User: The target is a pentapeptide repeat-containing protein from Pseudoalteromonas luteoviolacea: MSIHEQSEWWSMTFEGEDHSSDEFISKSFESCTFIGCNFSEASFRSCKFVDCEFIKCNLSLTKIHYSEFSDVIFRDSKVIGIDWTKAAWPRLMLSAPIKFYDCMLNDSSFYGLQLQGFALERCIVRGVDFRDGDFARASFRDSELSGSMFSSTNLSAVDFSNATGFDIDIFSNTINKAKFDRFEATRLLNCLEVELV

The starting binder is a nanobody: QVQLVESGGGLVQAGGSLRLSCAASESIFSSYDMGWFRQAPGPEREFVATIKRSDGTTYYRNSVKGRFTISRDNAKNTVYLQMNNMKPEDTAVYYCAADPLLVLSSDDDDQYWGQGTQVTVSS

Predicted complex (target, then binder):
């Protein structure tokens, strides 16, 4: 049954569907699983995702204007070039609305967002904009962060265990109680213009 | 230059077995996830099976679960697709692919692809 056939979906699994460049307007998905689907360059406008999981999906350059996300998990998926600032975020959330595991998020934006406690674990996170955000208590464990931007960002108690490639200016970001791998933590010295031998 | 080479395609009777091989260059095999996609006349290309380089985790299309097995041979830089209990609907050109995170894509230029090998299942 194709996603286009209904406006509301409950406890459905969508497998292997190719919806590249498709437009979805005002669709609601609750407790749905998307496995091996291609949504590259698709548009989810004013859609709602609750308790959903995307596994082995291609979401590269997907537009998400005015869409809502609650308890959504992305696994083993390409989530490249997504502007998360275009989604509708409630002011109060009981839990992190989105989590990413084993994903590629390159060139995405979380600029200015408050996503306390969210997860980016074992992800490739290159060139991602985290500036002006609040990600306190988030997990970035085992993630590669080359070129990702942090400025005026609350990273309090963030778990960077085994994370690599980050360049976080300690004078322009809040990192109290954050966890770092002891050898990768030397990257925090980059802003001091020292030479490490 | 060709970096992935498929072999092992051919004609098989329904219920039979066939084993596809994909030999990869050392650089691709050591760095990338690998997998198999197929394309029948008319339908879009579909993923069949993938295997992660990092931990060997496999993903299968639902219609092939329990019948097909993907595996890696590190000594030969080769990925295999063992296809058992084959059905006429498995008839397609099978392509080996490689990518750092291998997913279904509309743009072949984003991934390494083999030339394809024809698999035909007769009833």

How does it sit on the target?

Expert: All structures and outcomes here come from computation, not experiment. Numbering runs sequentially along each chain, without an antibody scheme.

CDR3 supplies most of the contact. Binder L101 lies against target D76, S77, K78, C103 and M104, and binder V103 against target K56, C57, N58 and K78. Binder D99 forms a salt bridge with target K78. In CDR2, K52 pairs with target D76 and D102, while Y59 rests on target I55, K56 and D76.

User: Taking this design as the parent, rate L102->Y + S105->T + S106->F: helps, hurts, or neutral?

Expert: It is predicted to hurt badly. Parent L102 makes a backbone hydrogen bond to target K56, and parent S106 bonds to target S20 and N38. Phenylalanine may be too bulky and nonpolar there, but the variant has no reliable pose to confirm that.

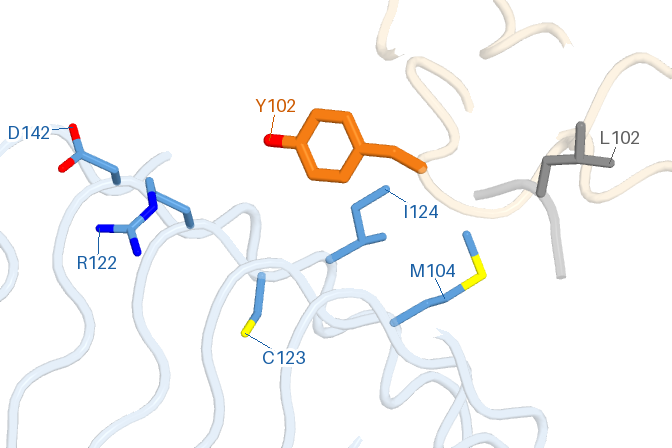
L102->Y is laid onto the parent's pose, old side chain gray and new orange, with target residues including M104, R122 and I124 in blue. Only one of the repeated predictions is pictured each time, with dashes for its possible hydrogen bonds; a bond that most other predictions lack is treated as absent in the text.

User: If we swap in D99->L + L101->H + S106->R, does the binder hold on any differently?

Expert: Yes, it is expected to lose much of its hold, with no clear placement. Leucine cannot keep binder D99's salt bridge to target K78, and histidine brings polarity where binder L101 packed broadly. Any of the three changes could contribute.

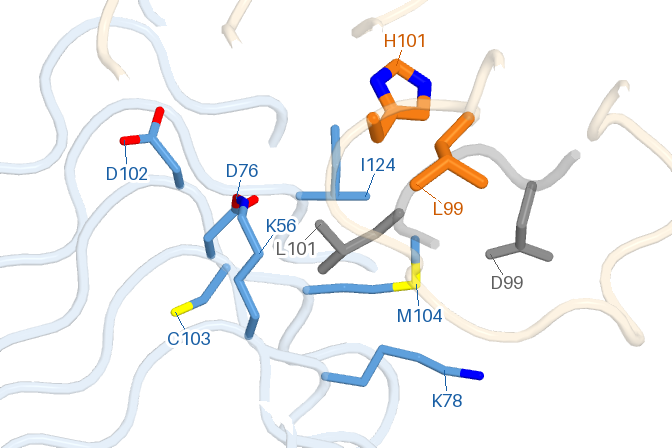
L101->H and D99->L are shown with target K56, D76, K78 and M104.

User: Can you tell me whether L102->V + V103->I + L104->Y damages the interface?

Expert: Yes, predicted binding suffers severely. In the parent, this stretch hydrogen-bonds through the backbone to target K56 and N58. The variant cannot be placed with confidence, so perhaps the stretch has little room for altered branching or added bulk.

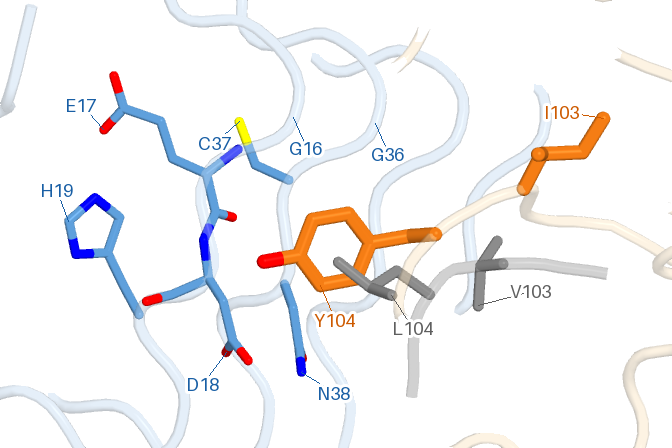
L104->Y and V103->I appear with target D18, G36 and N38.

User: Is Y59->L + D99->E + L104->G an improvement or a regression over the parent?

Expert: A large predicted regression, without a dependable pose. Binder Y59 loses the hydroxyl that can bond to target D76, the acid facing target K78 lengthens, and the leucine on target N38 disappears. Their effects cannot be separated here.

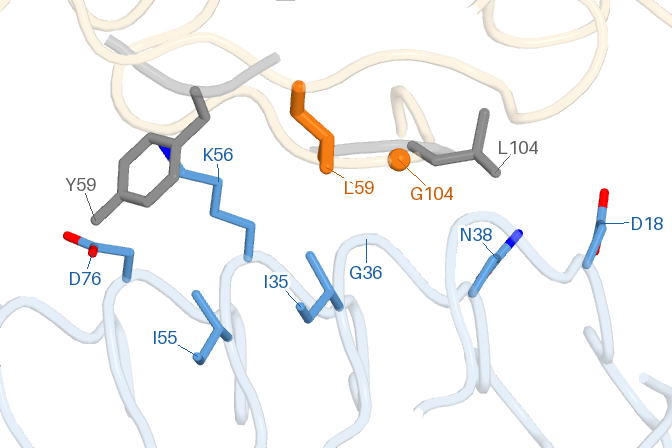
Y59->L and L104->G are drawn with target N38, I55, K56 and D76.

User: Does L104->G alone strengthen the binder's hold?

Expert: No, modelled binding gets weaker. Binder L104 packed on target N38 and made a backbone hydrogen bond to target N58. Glycine instead bonds backbone to backbone with target K56, while binder Y59 stops packing on target D76. New contacts elsewhere, including binder S105 on target N38, apparently fall short of compensating.

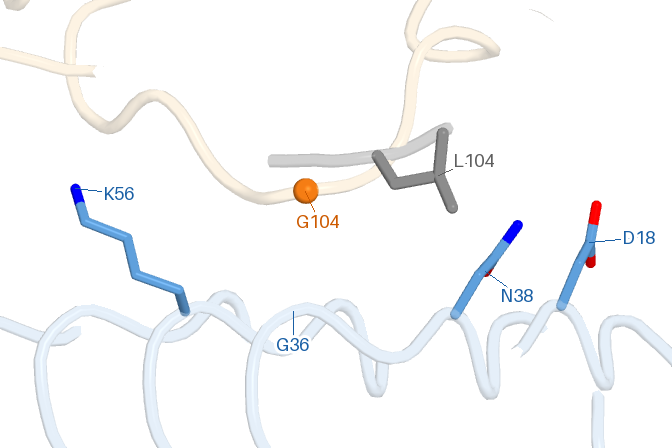
L104->G is shown with target D18, G36, N38 and K56.

User: Rate T50->L + D99->P + P100->T: helps, hurts, or neutral?

Expert: It hurts greatly in the prediction, and no convincing pose emerges. Parent T50 touched target K56, and parent D99 paired with target K78. Besides removing that charge, the variant shifts a proline, which could reshape CDR3.

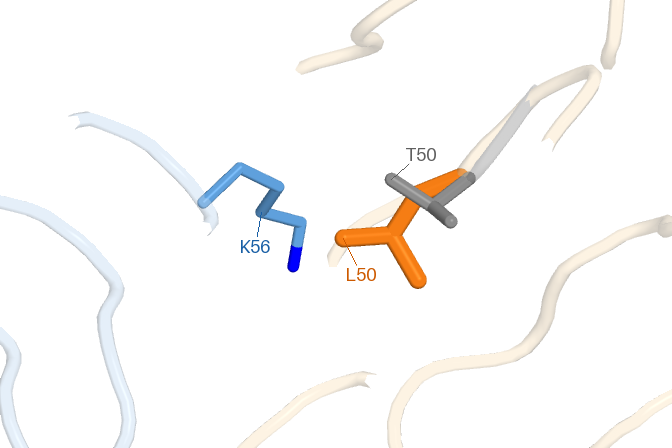
T50->L is overlaid on the parent's pose beside target K56.

User: With Y59->L + L101->F + S105->E swapped in, does the hold change?

Expert: Yes, the computed hold is far weaker, and the placement uncertain. Binder Y59 and L101 both packed on target D76, while binder S105 only grazed target N38 and N58. Reshaping two packing residues together may be the problem.

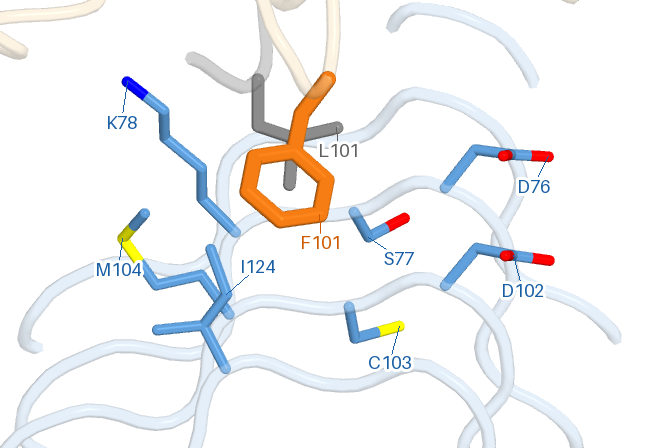
L101->F appears with target D76, S77, K78 and M104.

User: Would L101->N + L102->I + S105->G damage the interface?

Expert: Yes, binding is predicted to suffer heavily. Polar asparagine plausibly makes a poor substitute for leucine against target C103 and M104, and glycine may loosen the loop. Without a trustworthy pose, both remain inferences.

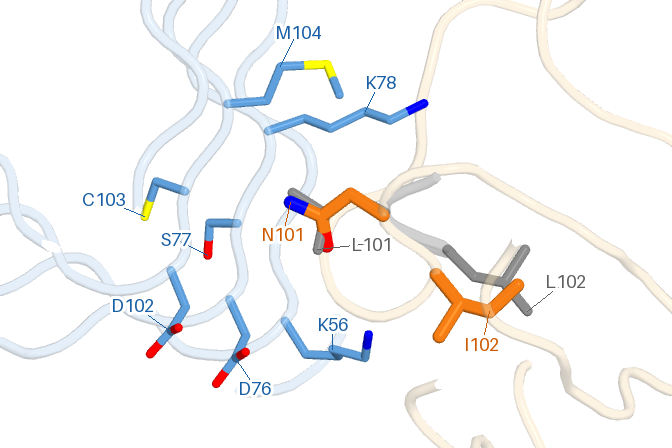
L101->N and L102->I are laid onto the parent's pose near target K56, D76, K78 and M104.

User: For binding, is Y59->R + P100->L + L101->F an improvement or a regression?

Expert: A steep regression, as modelled, with no settled pose. Arginine puts positive charge where binder Y59 lay against target K56, which could repel it. The variant also loses a loop-stiffening proline and binder L101's shape, so the cause is unresolved.

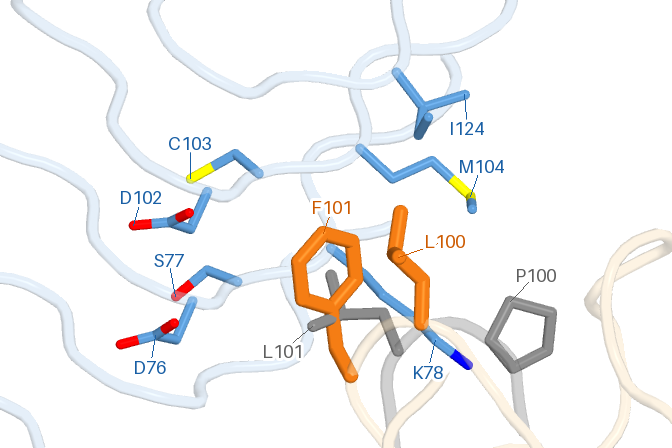
L101->F and P100->L are shown with target D76, K78, M104 and I124.

User: Does I28->S strengthen the hold on the target?

Expert: Yes, it strengthens predicted binding, and this variant becomes the parent. Neither residue at this CDR1 position touches the target steadily. Elsewhere, binder K52, L104 and S105 gain packing on target D102, K56 and N38 respectively, while binder Y59 lets go of target D76 and binder N62 loses its bond to target E15. These mixed shifts do not clearly explain the gain.

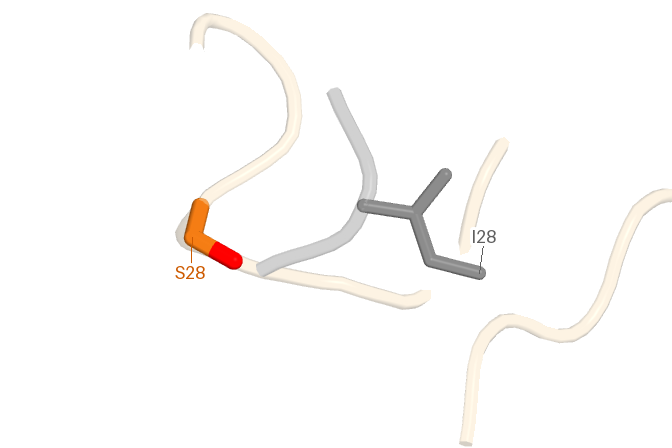
I28->S is shown with the old binder laid onto the new pose and no target residue near enough to draw.

User: Rate L101->Y + L102->D + S105->N: helps, hurts, or neutral?

Expert: It hurts predicted binding sharply, leaving no credible pose. Tyrosine may crowd the patch that binder L101 covered, and the new aspartate adds charge to a loop running past acidic target D76. Binder S105's packing on target N38 could also be disturbed.

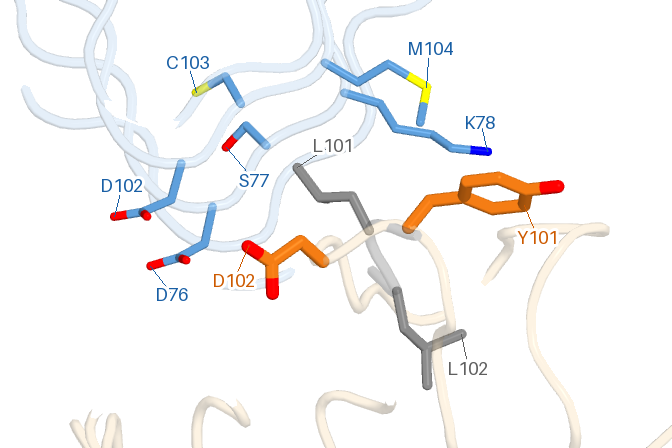
L101->Y and L102->D are drawn with target D76, K78, D102 and M104.

User: If we swap in D99->N, does the binder hold on differently?

Expert: Not really; the prediction is about the same, so the parent stays. The salt bridge to target K78 fades to a glancing contact. Binder D33 gains a salt bridge with target K56 and binder L101 packs on target K78, which may offset the loss.

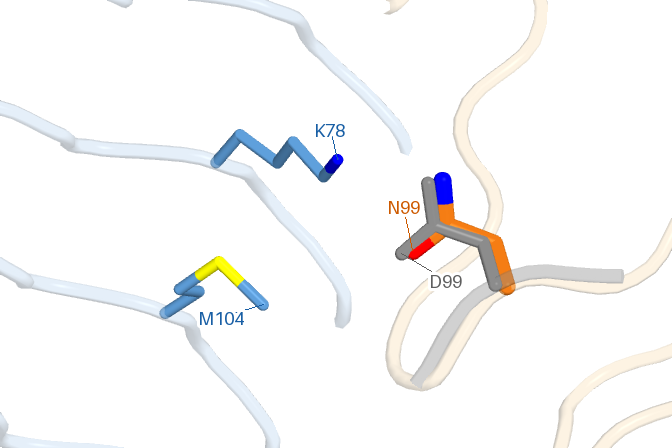
D99->N appears with target K78 and M104.

User: Can you tell me whether P100->E + V103->T + L104->G damages the interface?

Expert: No, it is predicted to benefit binding, and all three changes join I28->S in the parent. Binder P100 only brushed target M104 and I124. Glutamate packs on both and forms a salt bridge with target R126, although it also approaches the like charge of target E144. Binder T103, similar in shape to valine, keeps the packing on target K56, C57 and K78. Binder G104 bonds to target K56's backbone, and binder Y59 regains target D76.

Glycine alone hurt an earlier parent, so its effect may depend on its neighbors or be outweighed by them. The glutamate is a plausible source of the gain, but no variant isolates it.

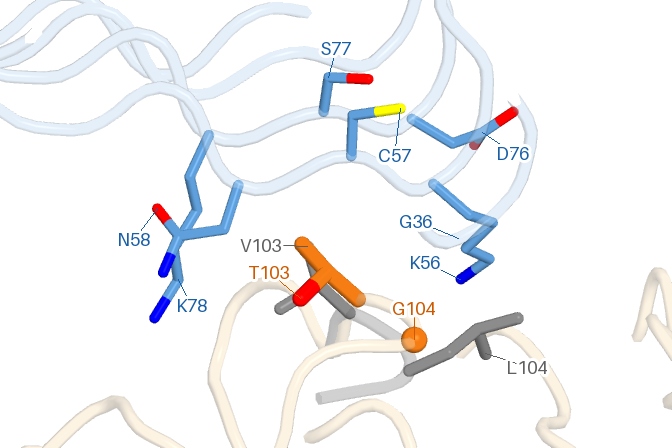
V103->T and L104->G are shown with target G36, K56, C57 and K78.

User: Is Y59->E + G104->D + D107->E an improvement or a regression over this parent?

Expert: A major computed regression, with no reliable placement. Glutamate may be repelled by target D76, to which binder Y59 hydrogen-bonded. The other changes could disrupt binder G104's backbone bond to target K56 and binder D107's bonds to target N38 and S40.

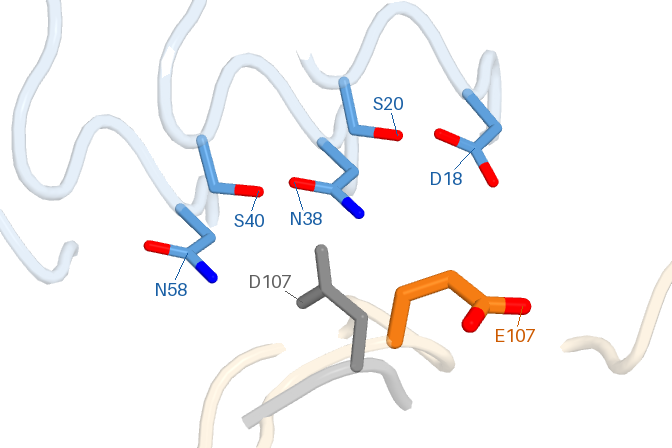
D107->E is drawn with target S20, N38 and S40.

User: Does D99->N strengthen the hold of the current parent?

Expert: No, predicted binding stays roughly where it was, and the change is not kept. Asparagine hydrogen-bonds to target K78 in place of the salt bridge. Target K56 gains a salt bridge with binder D33 and loses its bond to binder T50. The charge at binder position 99 again seems dispensable.

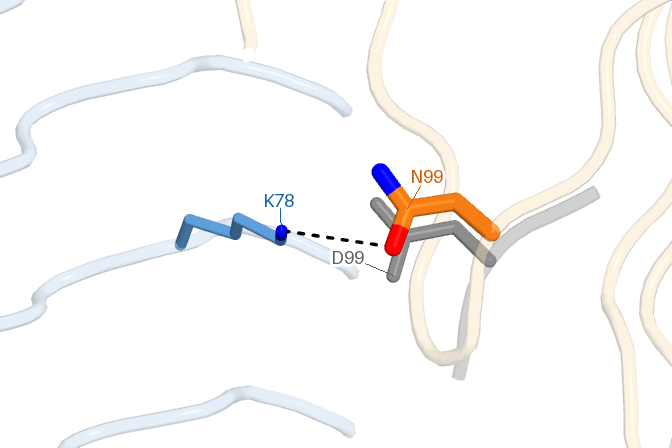
D99->N is shown beside target K78.

User: Rate R53->S + D99->N + D107->T: helps, hurts, or neutral?

Expert: It is expected to hurt a great deal, and the pose is unresolved. Binder R53, in CDR2, only skimmed target I124, while binder D107 bonded to target N38 and S40. Since D99->N alone is neutral, suspicion falls on the other changes or the combination, though the contacts do not explain so large a drop.

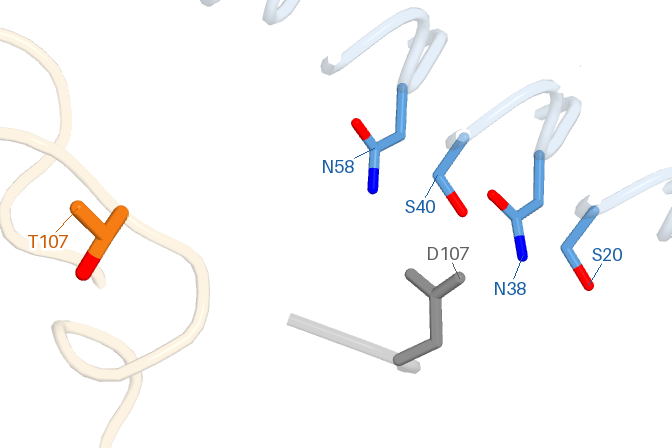
D107->T is laid onto the parent's pose near target S20, N38 and S40.

User: If we swap in T50->D + D99->E + L101->W, is the hold any different?

Expert: Yes, the modelled hold falls steeply, with no clear pose. Both acids replace partners of lysines, target K56 and K78, so their charges look suitable. Tryptophan may be too large for binder L101's place, although the acids could also fit poorly.

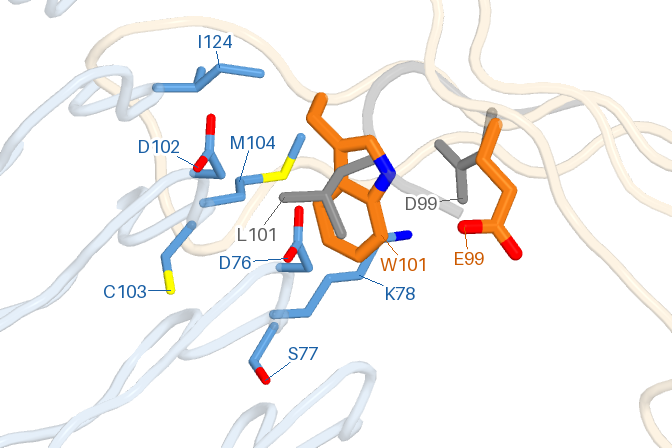
L101->W and D99->E are overlaid on the parent's pose with target D76, K78 and M104.

User: Would D107->T + D109->P + Q111->N damage the interface?

Expert: No, predicted binding benefits, and these changes are kept. Binder T107 retains the hydrogen bond to target N38 but not to S40. Binder positions 109 and 111 make no lasting contact before or after. Binder D110 and D33 gain salt bridges with target K78 and K56 respectively, and binder T103 reaches target N58, while binder T50 loses its bond to target K56. Proline might orient the neighboring aspartates, but that is untested.

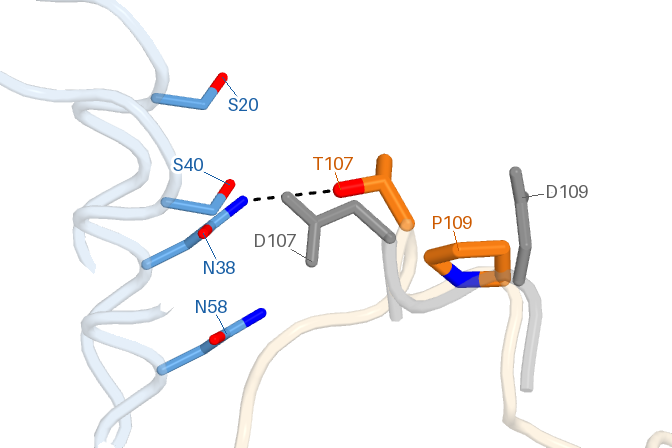
D107->T and D109->P appear with target S20, N38, S40 and N58.

User: Which design is best overall?

Expert: The one carrying I28->S + P100->E + V103->T + L104->G + D107->T + D109->P + Q111->N. It is predicted to bind far better than the start, with a confidently modelled interface.

Its sequence is: QVQLVESGGGLVQAGGSLRLSCAASESSFSSYDMGWFRQAPGPEREFVATIKRSDGTTYYRNSVKGRFTISRDNAKNTVYLQMNNMKPEDTAVYYCAADELLTGSSTDPDNYWGQGTQVTVSS

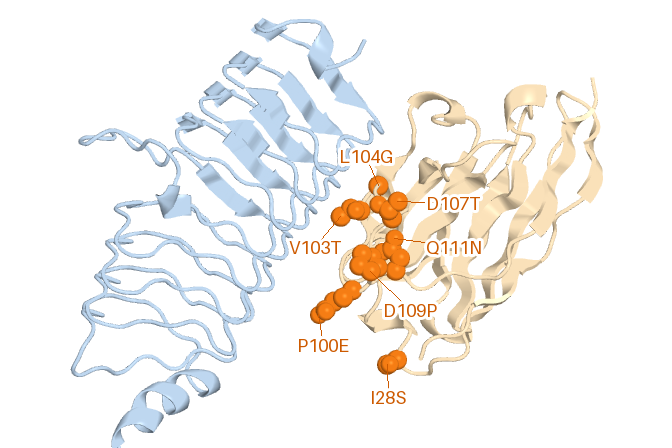
The final complex shows the target in pale blue and the binder in pale orange, with side chains that differ from the start as orange spheres.

User: What does this target want from a binder?

Expert: The predictions favor complementary charges around a closely fitted CDR3. Binder D99, D108 and D110 pair with target K78, binder D33 with target K56, binder E100 with target R126, and binder K52 with target D76 and D102. In earlier parents, asparagine serves about equally well at binder position 99.

At the center, they favor leucine at binder position 101, a compact branched residue at 103, and backbone bonds from 102 and 104 to target K56, on which binder Y59 also rests. Small polar residues at binder positions 105 and 107 suit target N38.

They argue against introducing glycine at binder position 104 on its own, and against replacing binder T50, Y59, L101 or L102. Every variant altering one of those four fares far worse, though always alongside other changes, so the warning is firmest against reshaping several of the central contacts at once.